The nanobody covers a patch of a zinc finger CGNR domain-containing protein from Actinomycetes, where a helical face meets neighboring loops and a bit of strand. This surface mixes charged, polar and hydrophobic side chains with exposed backbone.

Target sequence: MTFEFIADRPVLDFLPTLAERGHADVEQLTAPRDVADWAVQAGIVERPPAVDDAGLSHAKGLREAMFRLVQALINDTEPIRADRELVNAAAAEPLPALRLEADGVHRDGDLAAVLAVLARDCLELHASDDRLALRWCADEHCTRAFVDRSRGARRRWCGMRGCGDRAKAAAYRQRRRTPAP

Starting nanobody: DVQLVESGGGLVHPGGSLRLSCAASGRTLSSFVVGWFRQAPGKDREFVAAIYQIDGVTYYADSVQGRFTISRDNDKNSVYLQMNSLKPEDTAVYYCAAIGPREPLLTPENAKYWGRGTQVTVSS

This is the structural model for those sequences.
Amino acid sequence: MTFEFIADRPVLDFLPTLAERGHADVEQLTAPRDVADWAVQAGIVERPPAVDDAGLSHAKGLREAMFRLVQALINDTEPIRADRELVNAAAAEPLPALRLEADGVHRDGDLAAVLAVLARDCLELHASDDRLALRWCADEHCTRAFVDRSRGARRRWCGMRGCGDRAKAAAYRQRRRTPAP
Amino acid sequence: DVQLVESGGGLVHPGGSLRLSCAASGRTLSSFVVGWFRQAPGKDREFVAAIYQIDGVTYYADSVQGRFTISRDNDKNSVYLQMNSLKPEDTAVYYCAAIGPREPLLTPENAKYWGRGTQVTVSS
Repeated sequence: MTFEFIADRPVLDFLPTLAERGHADVEQLTAPRDVADWAVQAGIVERPPAVDDAGLSHAKGLREAMFRLVQALINDTEPIRADRELVNAAAAEPLPALRLEADGVHRDGDLAAVLAVLARDCLELHASDDRLALRWCADEHCTRAFVDRSRGARRRWCGMRGCGDRAKAAAYRQRRRTPAP
Repeated sequence: DVQLVESGGGLVHPGGSLRLSCAASGRTLSSFVVGWFRQAPGKDREFVAAIYQIDGVTYYADSVQGRFTISRDNDKNSVYLQMNSLKPEDTAVYYCAAIGPREPLLTPENAKYWGRGTQVTVSS
């Protein structure tokens, strides 16, 4: 599967791997390999990390904890202790190792290192002025959050060319919500 | 739209147990927060417990932590509250409530859907 990477921050591209929440509820991480593929496509690591069923469950649980932290930021409410503790624990793990080679920078890490990048990005979002510009996409089926960098908070949709044009692309995502025959 | 129907209330002695059920209809609550509030006579409605339907993460009011357990059965579109070690101060009307996927916490102020309530009475 090819994932979409349209946000300024990696955590905001990870959260919508459960898409159309409260409407179609489309889970895009259905197997351990999907997490590994996401990590490579996101550019966090260059080789897919080993992921088992427990790793898949953990990655999805962390995704939901971080989603609720982002909800709390947008709604100006306190997050639950369990979510904060889970994200803090993930963020405390070592990051991927970087090496400069003849052909560029290489990034190597296991699943915990990938999740540490995402958890730290979630925490850095809380420390950043970006928290003040977090918005939900105006497309009512889309549950992407984005940082609105426009003057006067004018941006309504999550993608640059994206969700306004994406009304027509919703038919493609509808196919993924409905089980194929 | 969503309709919530509570059942399982009743009279019980202190130290006893009850299990409340909340059946949802209208649509699937898989990304909703579902939970319980209670209201004793002359008091404000207070939070008891909630569960995030998507991953089963739970949270509780301090007054019930360790005594009450909230759970879900997504196949039956239902949420349960197991109440153990009941005390007279647990006497109240218990309400099932829910809120949609963009809200992080269930509160009396932001709950979108409410049940009619079920009476729980704890007395000797």

Residues are numbered sequentially along each chain, not by an antibody scheme. All structures and binding effects here come from evaluating computer-generated interfaces, with nothing measured. Each variant is compared with the template, the best design so far.

At the outset, the binder's CDR1 meets the target loop carrying Arg21 and Asp25, and CDR2 covers the target's Glu64, Arg68 and Ile80. CDR3 runs past the target's Gln71 and Asn75 toward Trp136.

Mutating proline 104 to serine and leucine 105 to glutamine, in CDR3, leaves predicted binding about unchanged. Ser104 still touches the target's Gln71 and Ala72 but trades contact with Asn75 for a hydrogen bond to Thr77. Gln105 bonds to the backbone of the target's Glu78, which leucine only grazed. The new bonds may merely offset lost packing, and the template stays.

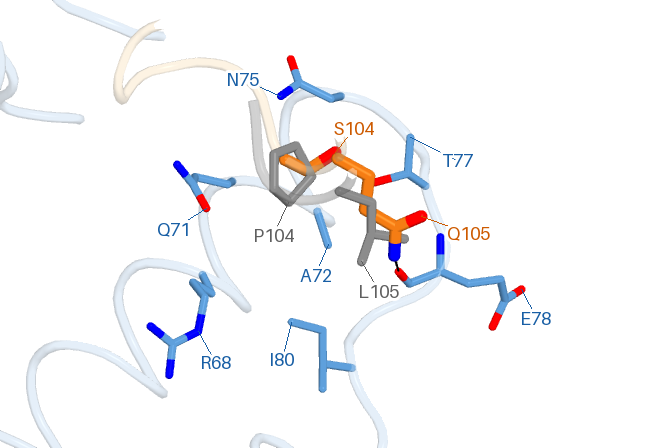
Proline 104 to serine and leucine 105 to glutamine near the target's Gln71, Thr77 and Glu78, with old side chains gray, new ones orange and target residues blue. In every panel, a dashed line is a polar contact in that particular model; the text follows the consensus of the predictions, so the two can differ.

The serine 31 to lysine variant is predicted to be a far weaker binder. In CDR1, Ser31 rests against the target's Arg21 and hydrogen-bonds to Asp25. Lysine might seem a natural partner for aspartate, but the model cannot place this variant reliably. A long, positive side chain probably fits poorly beside Arg21.

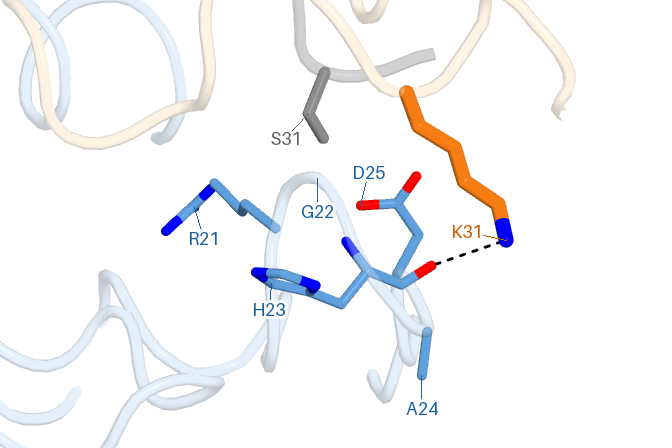
Serine 31 to lysine beside the target's Arg21 and Asp25.

As a result of changing proline 104 to valine, computed affinity decreases. Valine keeps the target's Gln71 and Ala72 but loses Asn75, and the binder's Tyr59 leaves the target's Ile80. Valine offers neither proline's backbone restraint nor serine's hydroxyl, which may explain the cost.

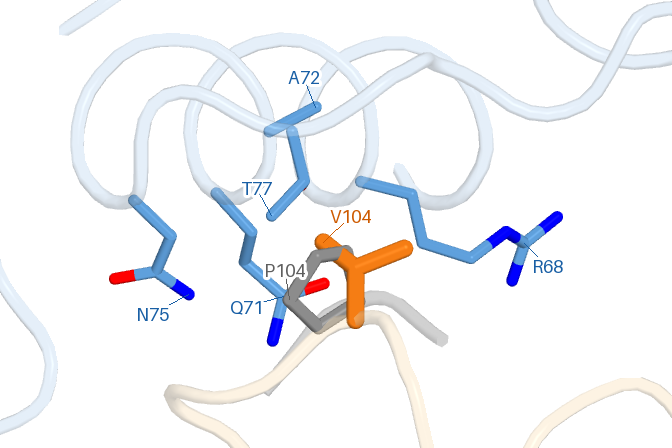
Proline 104 to valine near the target's Gln71, Ala72 and Asn75.

Modeling suggests that, upon mutating serine 31 to threonine and isoleucine 99 to valine, the binder gains affinity. Threonine preserves the hydrogen bond to the target's Asp25, adds one to the Gly22 backbone, and nestles against Arg21 and Asp25. Position 99 in CDR3 makes no lasting target contact either way. Threonine's hydroxyl and extra methyl are the likelier cause, though the mutations are not separated. Both enter the template.

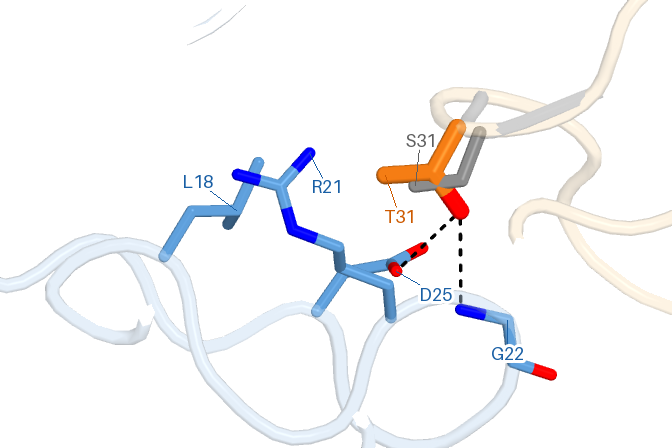
Serine 31 to threonine among the target's Leu18, Arg21, Gly22 and Asp25.

Changing aspartate 55 to glutamate and arginine 102 to asparagine greatly weakens predicted binding, and no dependable binding arrangement emerges. In the template, Asp55 of CDR2 forms a salt bridge with the target's Arg68. Arg102 of CDR3 lies against the target's Trp136 and bonds to the backbone of Cys137, Asp139 and Cys142. Glutamate could misplace the charge, and asparagine probably lacks the reach; either might be responsible.

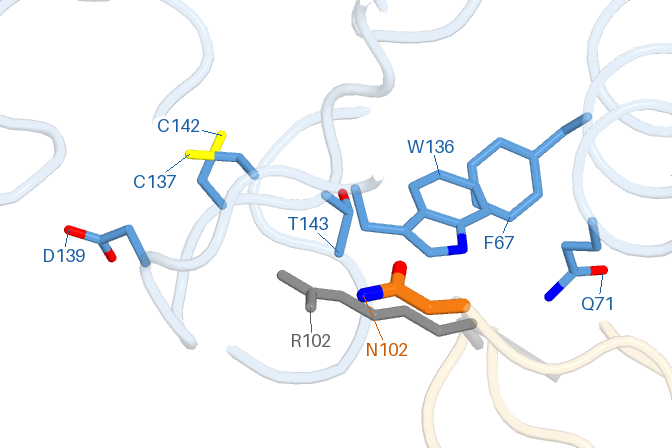
Arginine 102 to asparagine near the target's Trp136, Cys137, Asp139 and Cys142.

The valine 57 to glycine variant is a much weaker binder in the model. Val57 in CDR2 leans on the target's Arg68, and without it the complex cannot be placed with confidence. Glycine removes that nonpolar support and may also loosen the loop.

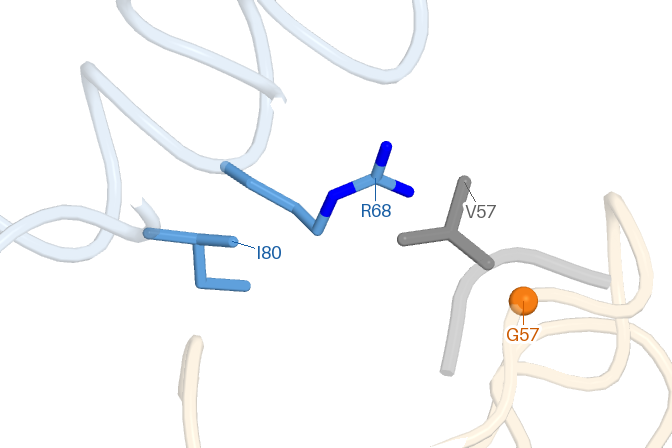
Valine 57 to glycine beside the target's Arg68 and Ile80.

With glutamine 53 changed to leucine and tyrosine 59 to isoleucine, both in CDR2, predicted affinity increases. Neither residue at 53 holds a contact with the target. Ile59 keeps tyrosine's contact with the target's Ile80, which the binder's Val57 now also reaches, while the binder's Pro101 gains the target's Phe67. A smaller hydrophobic residue may let the surfaces settle closer, although Leu53 could contribute indirectly. Both mutations are carried forward.

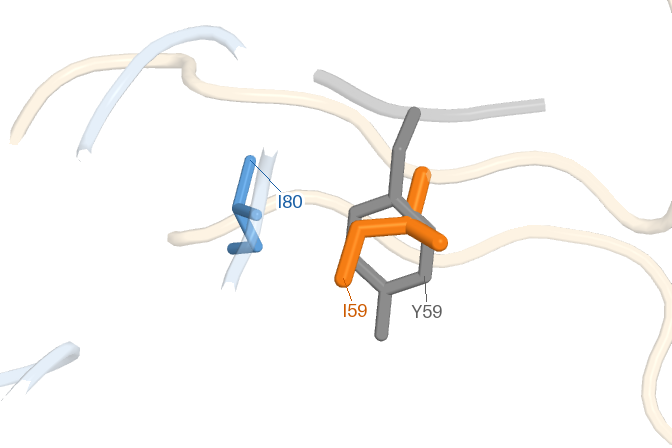
Tyrosine 59 to isoleucine next to the target's Ile80.

Modeling indicates that mutating tyrosine 52 to leucine and valine 57 to serine costs the binder a great deal of affinity. Both original CDR2 residues lie against the target's Arg68 and Ile80, and the variant finds no convincing fit. Losing an aromatic ring and a nonpolar branch plausibly strips cover from this patch. The result echoes glycine at 57, but Tyr52's share is unknown.

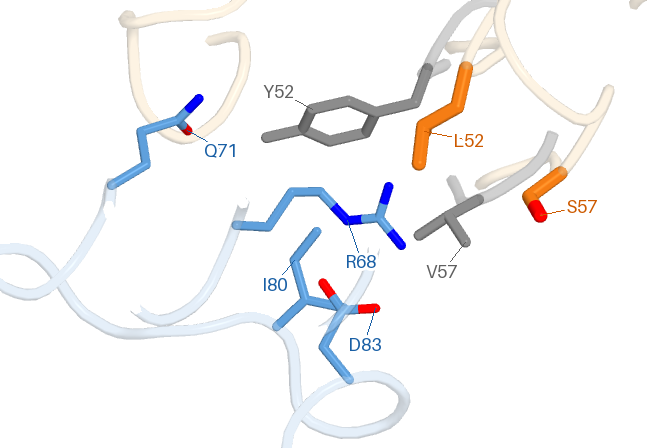
Tyrosine 52 to leucine and valine 57 to serine near the target's Arg68 and Ile80.

Mutating valine 33 to alanine strengthens predicted binding. This CDR1 position has no steady target contact before or after. The binder's Tyr52 even loses the target's Ile80, and its Arg102 loses a backbone hydrogen bond to Trp136. The contacts do not explain the gain, which may come from how the loops settle. Ala33 joins the template.

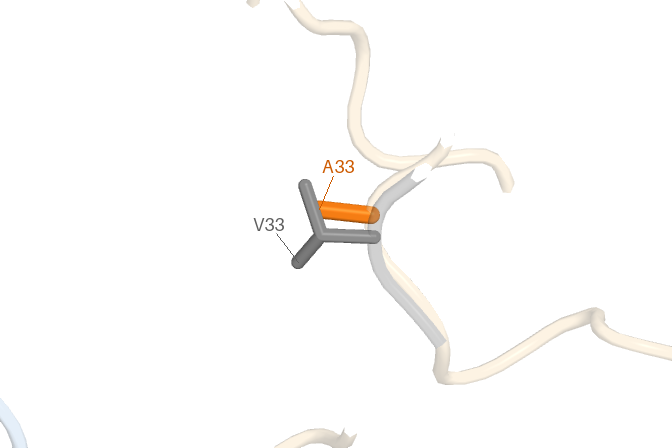
Valine 33 to alanine, with no target residue near enough to draw.

The variant with serine 30 to asparagine and threonine 31 to isoleucine is the weaker binder by prediction. Both CDR1 positions lose their hydrogen bonds to the target's Asp25. Asn30 instead engages the target's His23, and both new residues bond backbone to backbone with Gly22. These substitutes apparently do not repay the lost hydroxyl contacts, and the template stands.

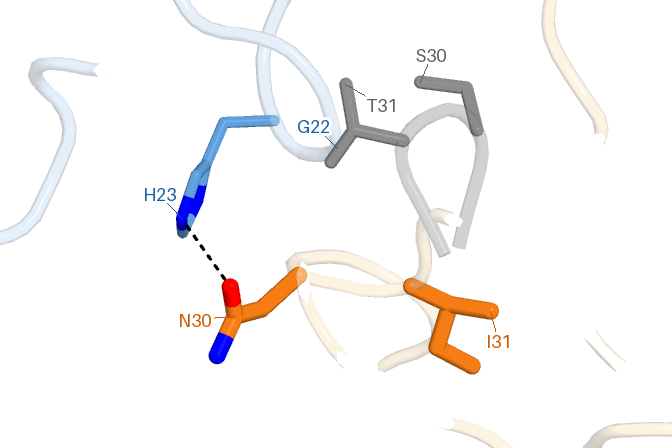
Serine 30 to asparagine and threonine 31 to isoleucine near the target's Gly22 and His23, with the old binder overlaid on the new pose.

After threonine 31 becomes asparagine and arginine 102 becomes serine, computed affinity falls sharply. Asn31 still bonds to the target's Asp25 and adds a bond to Arg21, but gives up Leu18 and Gly22. Ser102 keeps the target's Asn75 and Trp136 while losing Thr143 and the backbone bonds to Cys137 and Cys142. Arginine's lost reach is a likely cause, though position 31 may share in it.

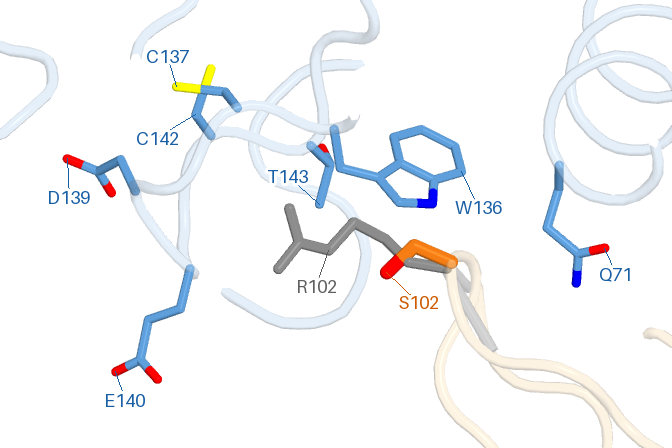
Arginine 102 to serine near the target's Trp136, Cys137, Cys142 and Thr143.

The model suggests that the binder loses affinity upon mutating serine 30 to arginine and proline 101 to threonine. Arg30 only brushes the target's Asp25, where serine made a hydrogen bond. Thr101 in CDR3 keeps the target's Arg21, Phe67 and Gln71 but loses Gly22. The binder's Glu103 also drops its backbone bond to Gln71, though its Tyr52 gains a bond there. Either the missing hydroxyl at 30 or a less rigid CDR3 could account for the loss.

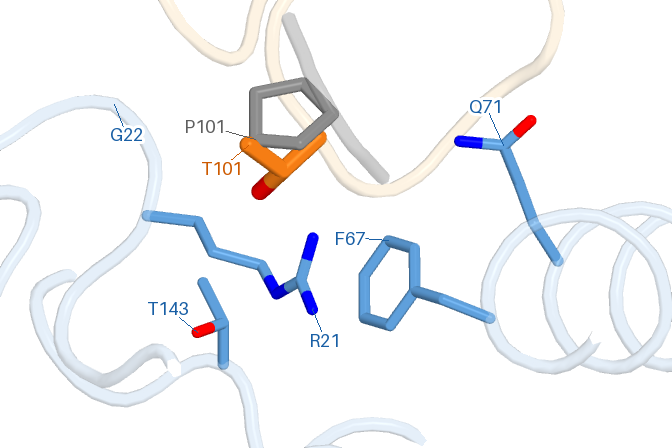
Proline 101 to threonine among the target's Arg21, Gly22, Phe67 and Gln71.

Changing isoleucine 59 to valine and proline 104 to phenylalanine weakens predicted binding. Val59 still touches the target's Ile80, while Phe104 keeps Asn75 and adds Thr77. The contacts show no obvious penalty; the ring may suit these polar neighbors poorly, or valine may cover Ile80 less fully.

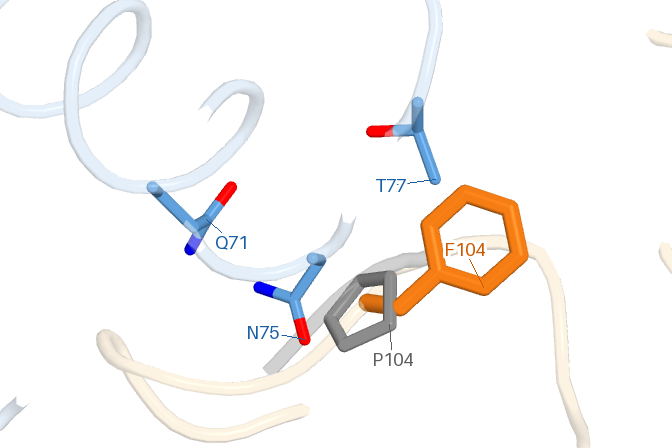
Proline 104 to phenylalanine near the target's Gln71, Asn75 and Thr77.

The variant combining phenylalanine 32 to glycine with isoleucine 59 to valine is expected to bind far more weakly. Val59 again retains the target's Ile80, but Gly32 in CDR1 loses phenylalanine's contact with the target's Gly22. The binder's Thr31, Pro101 and Arg102 also shed contacts. Since the previous Val59 variant suffers less, the missing ring is the stronger suspect, perhaps because it braces the loops.

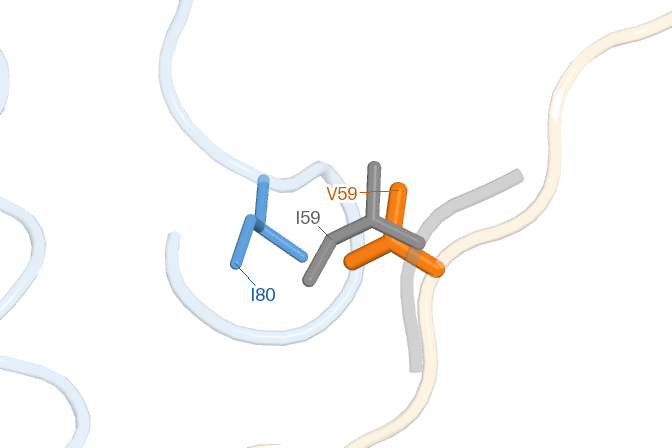
Isoleucine 59 to valine next to the target's Ile80.

As a result of mutating threonine 31 to isoleucine alone, predicted affinity drops steeply. The binder shifts, and position 31 loses its hold on the target's Leu18, Arg21, Gly22 and Asp25. The binder's Ser30 loses Asp25 too. Isoleucine is branched like threonine but larger and without a hydroxyl, so this site appears to need a small hydrogen-bonding residue. The earlier pairing with Asn30 may have cushioned the loss through the target's His23.

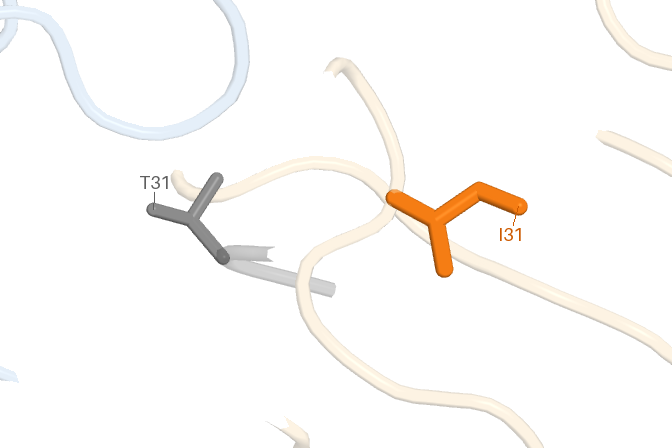
Threonine 31 to isoleucine, with the old binder overlaid on the new pose and no target residue near enough to draw.

The best design carries serine 31 to threonine, valine 33 to alanine, glutamine 53 to leucine, tyrosine 59 to isoleucine and isoleucine 99 to valine. It is predicted to bind far better than the starting nanobody, with a confidently modeled interface.

Final sequence: DVQLVESGGGLVHPGGSLRLSCAASGRTLSTFAVGWFRQAPGKDREFVAAIYLIDGVTIYADSVQGRFTISRDNDKNSVYLQMNSLKPEDTAVYYCAAVGPREPLLTPENAKYWGRGTQVTVSS

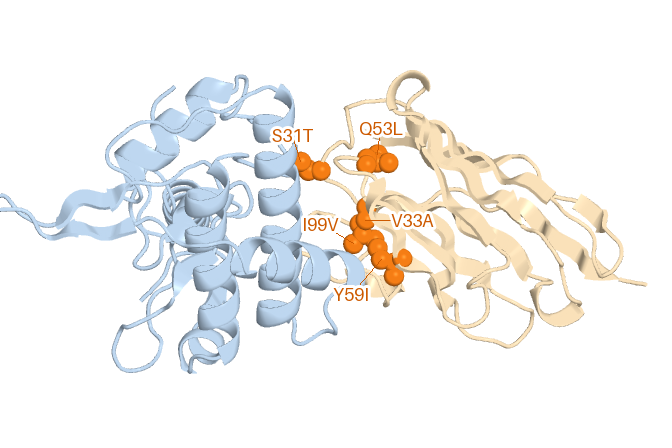
The final complex, with the target pale blue, the binder pale orange and side chains that differ from the start as orange spheres.

For this target, the predictions favor small hydroxyl residues at binder positions 30 and 31, facing the target's Asp25, with Phe32 beside them against the target's Gly22. Over the target's Arg68 and Ile80, they favor the binder's Tyr52, Val57 and Ile59, with Asp55 supplying the salt bridge. In CDR3, they favor prolines at 101 and 104 and a long arginine at 102 that reaches the target backbone at Cys137 and Cys142. Alanine is preferred at binder position 33, despite making no steady contact.

The predictions disfavor lysine or isoleucine at 31, glycine at 57 and valine at 104. On the less certain evidence of paired mutations, they also argue against shortening Arg102 or removing the rings at 32 and 52.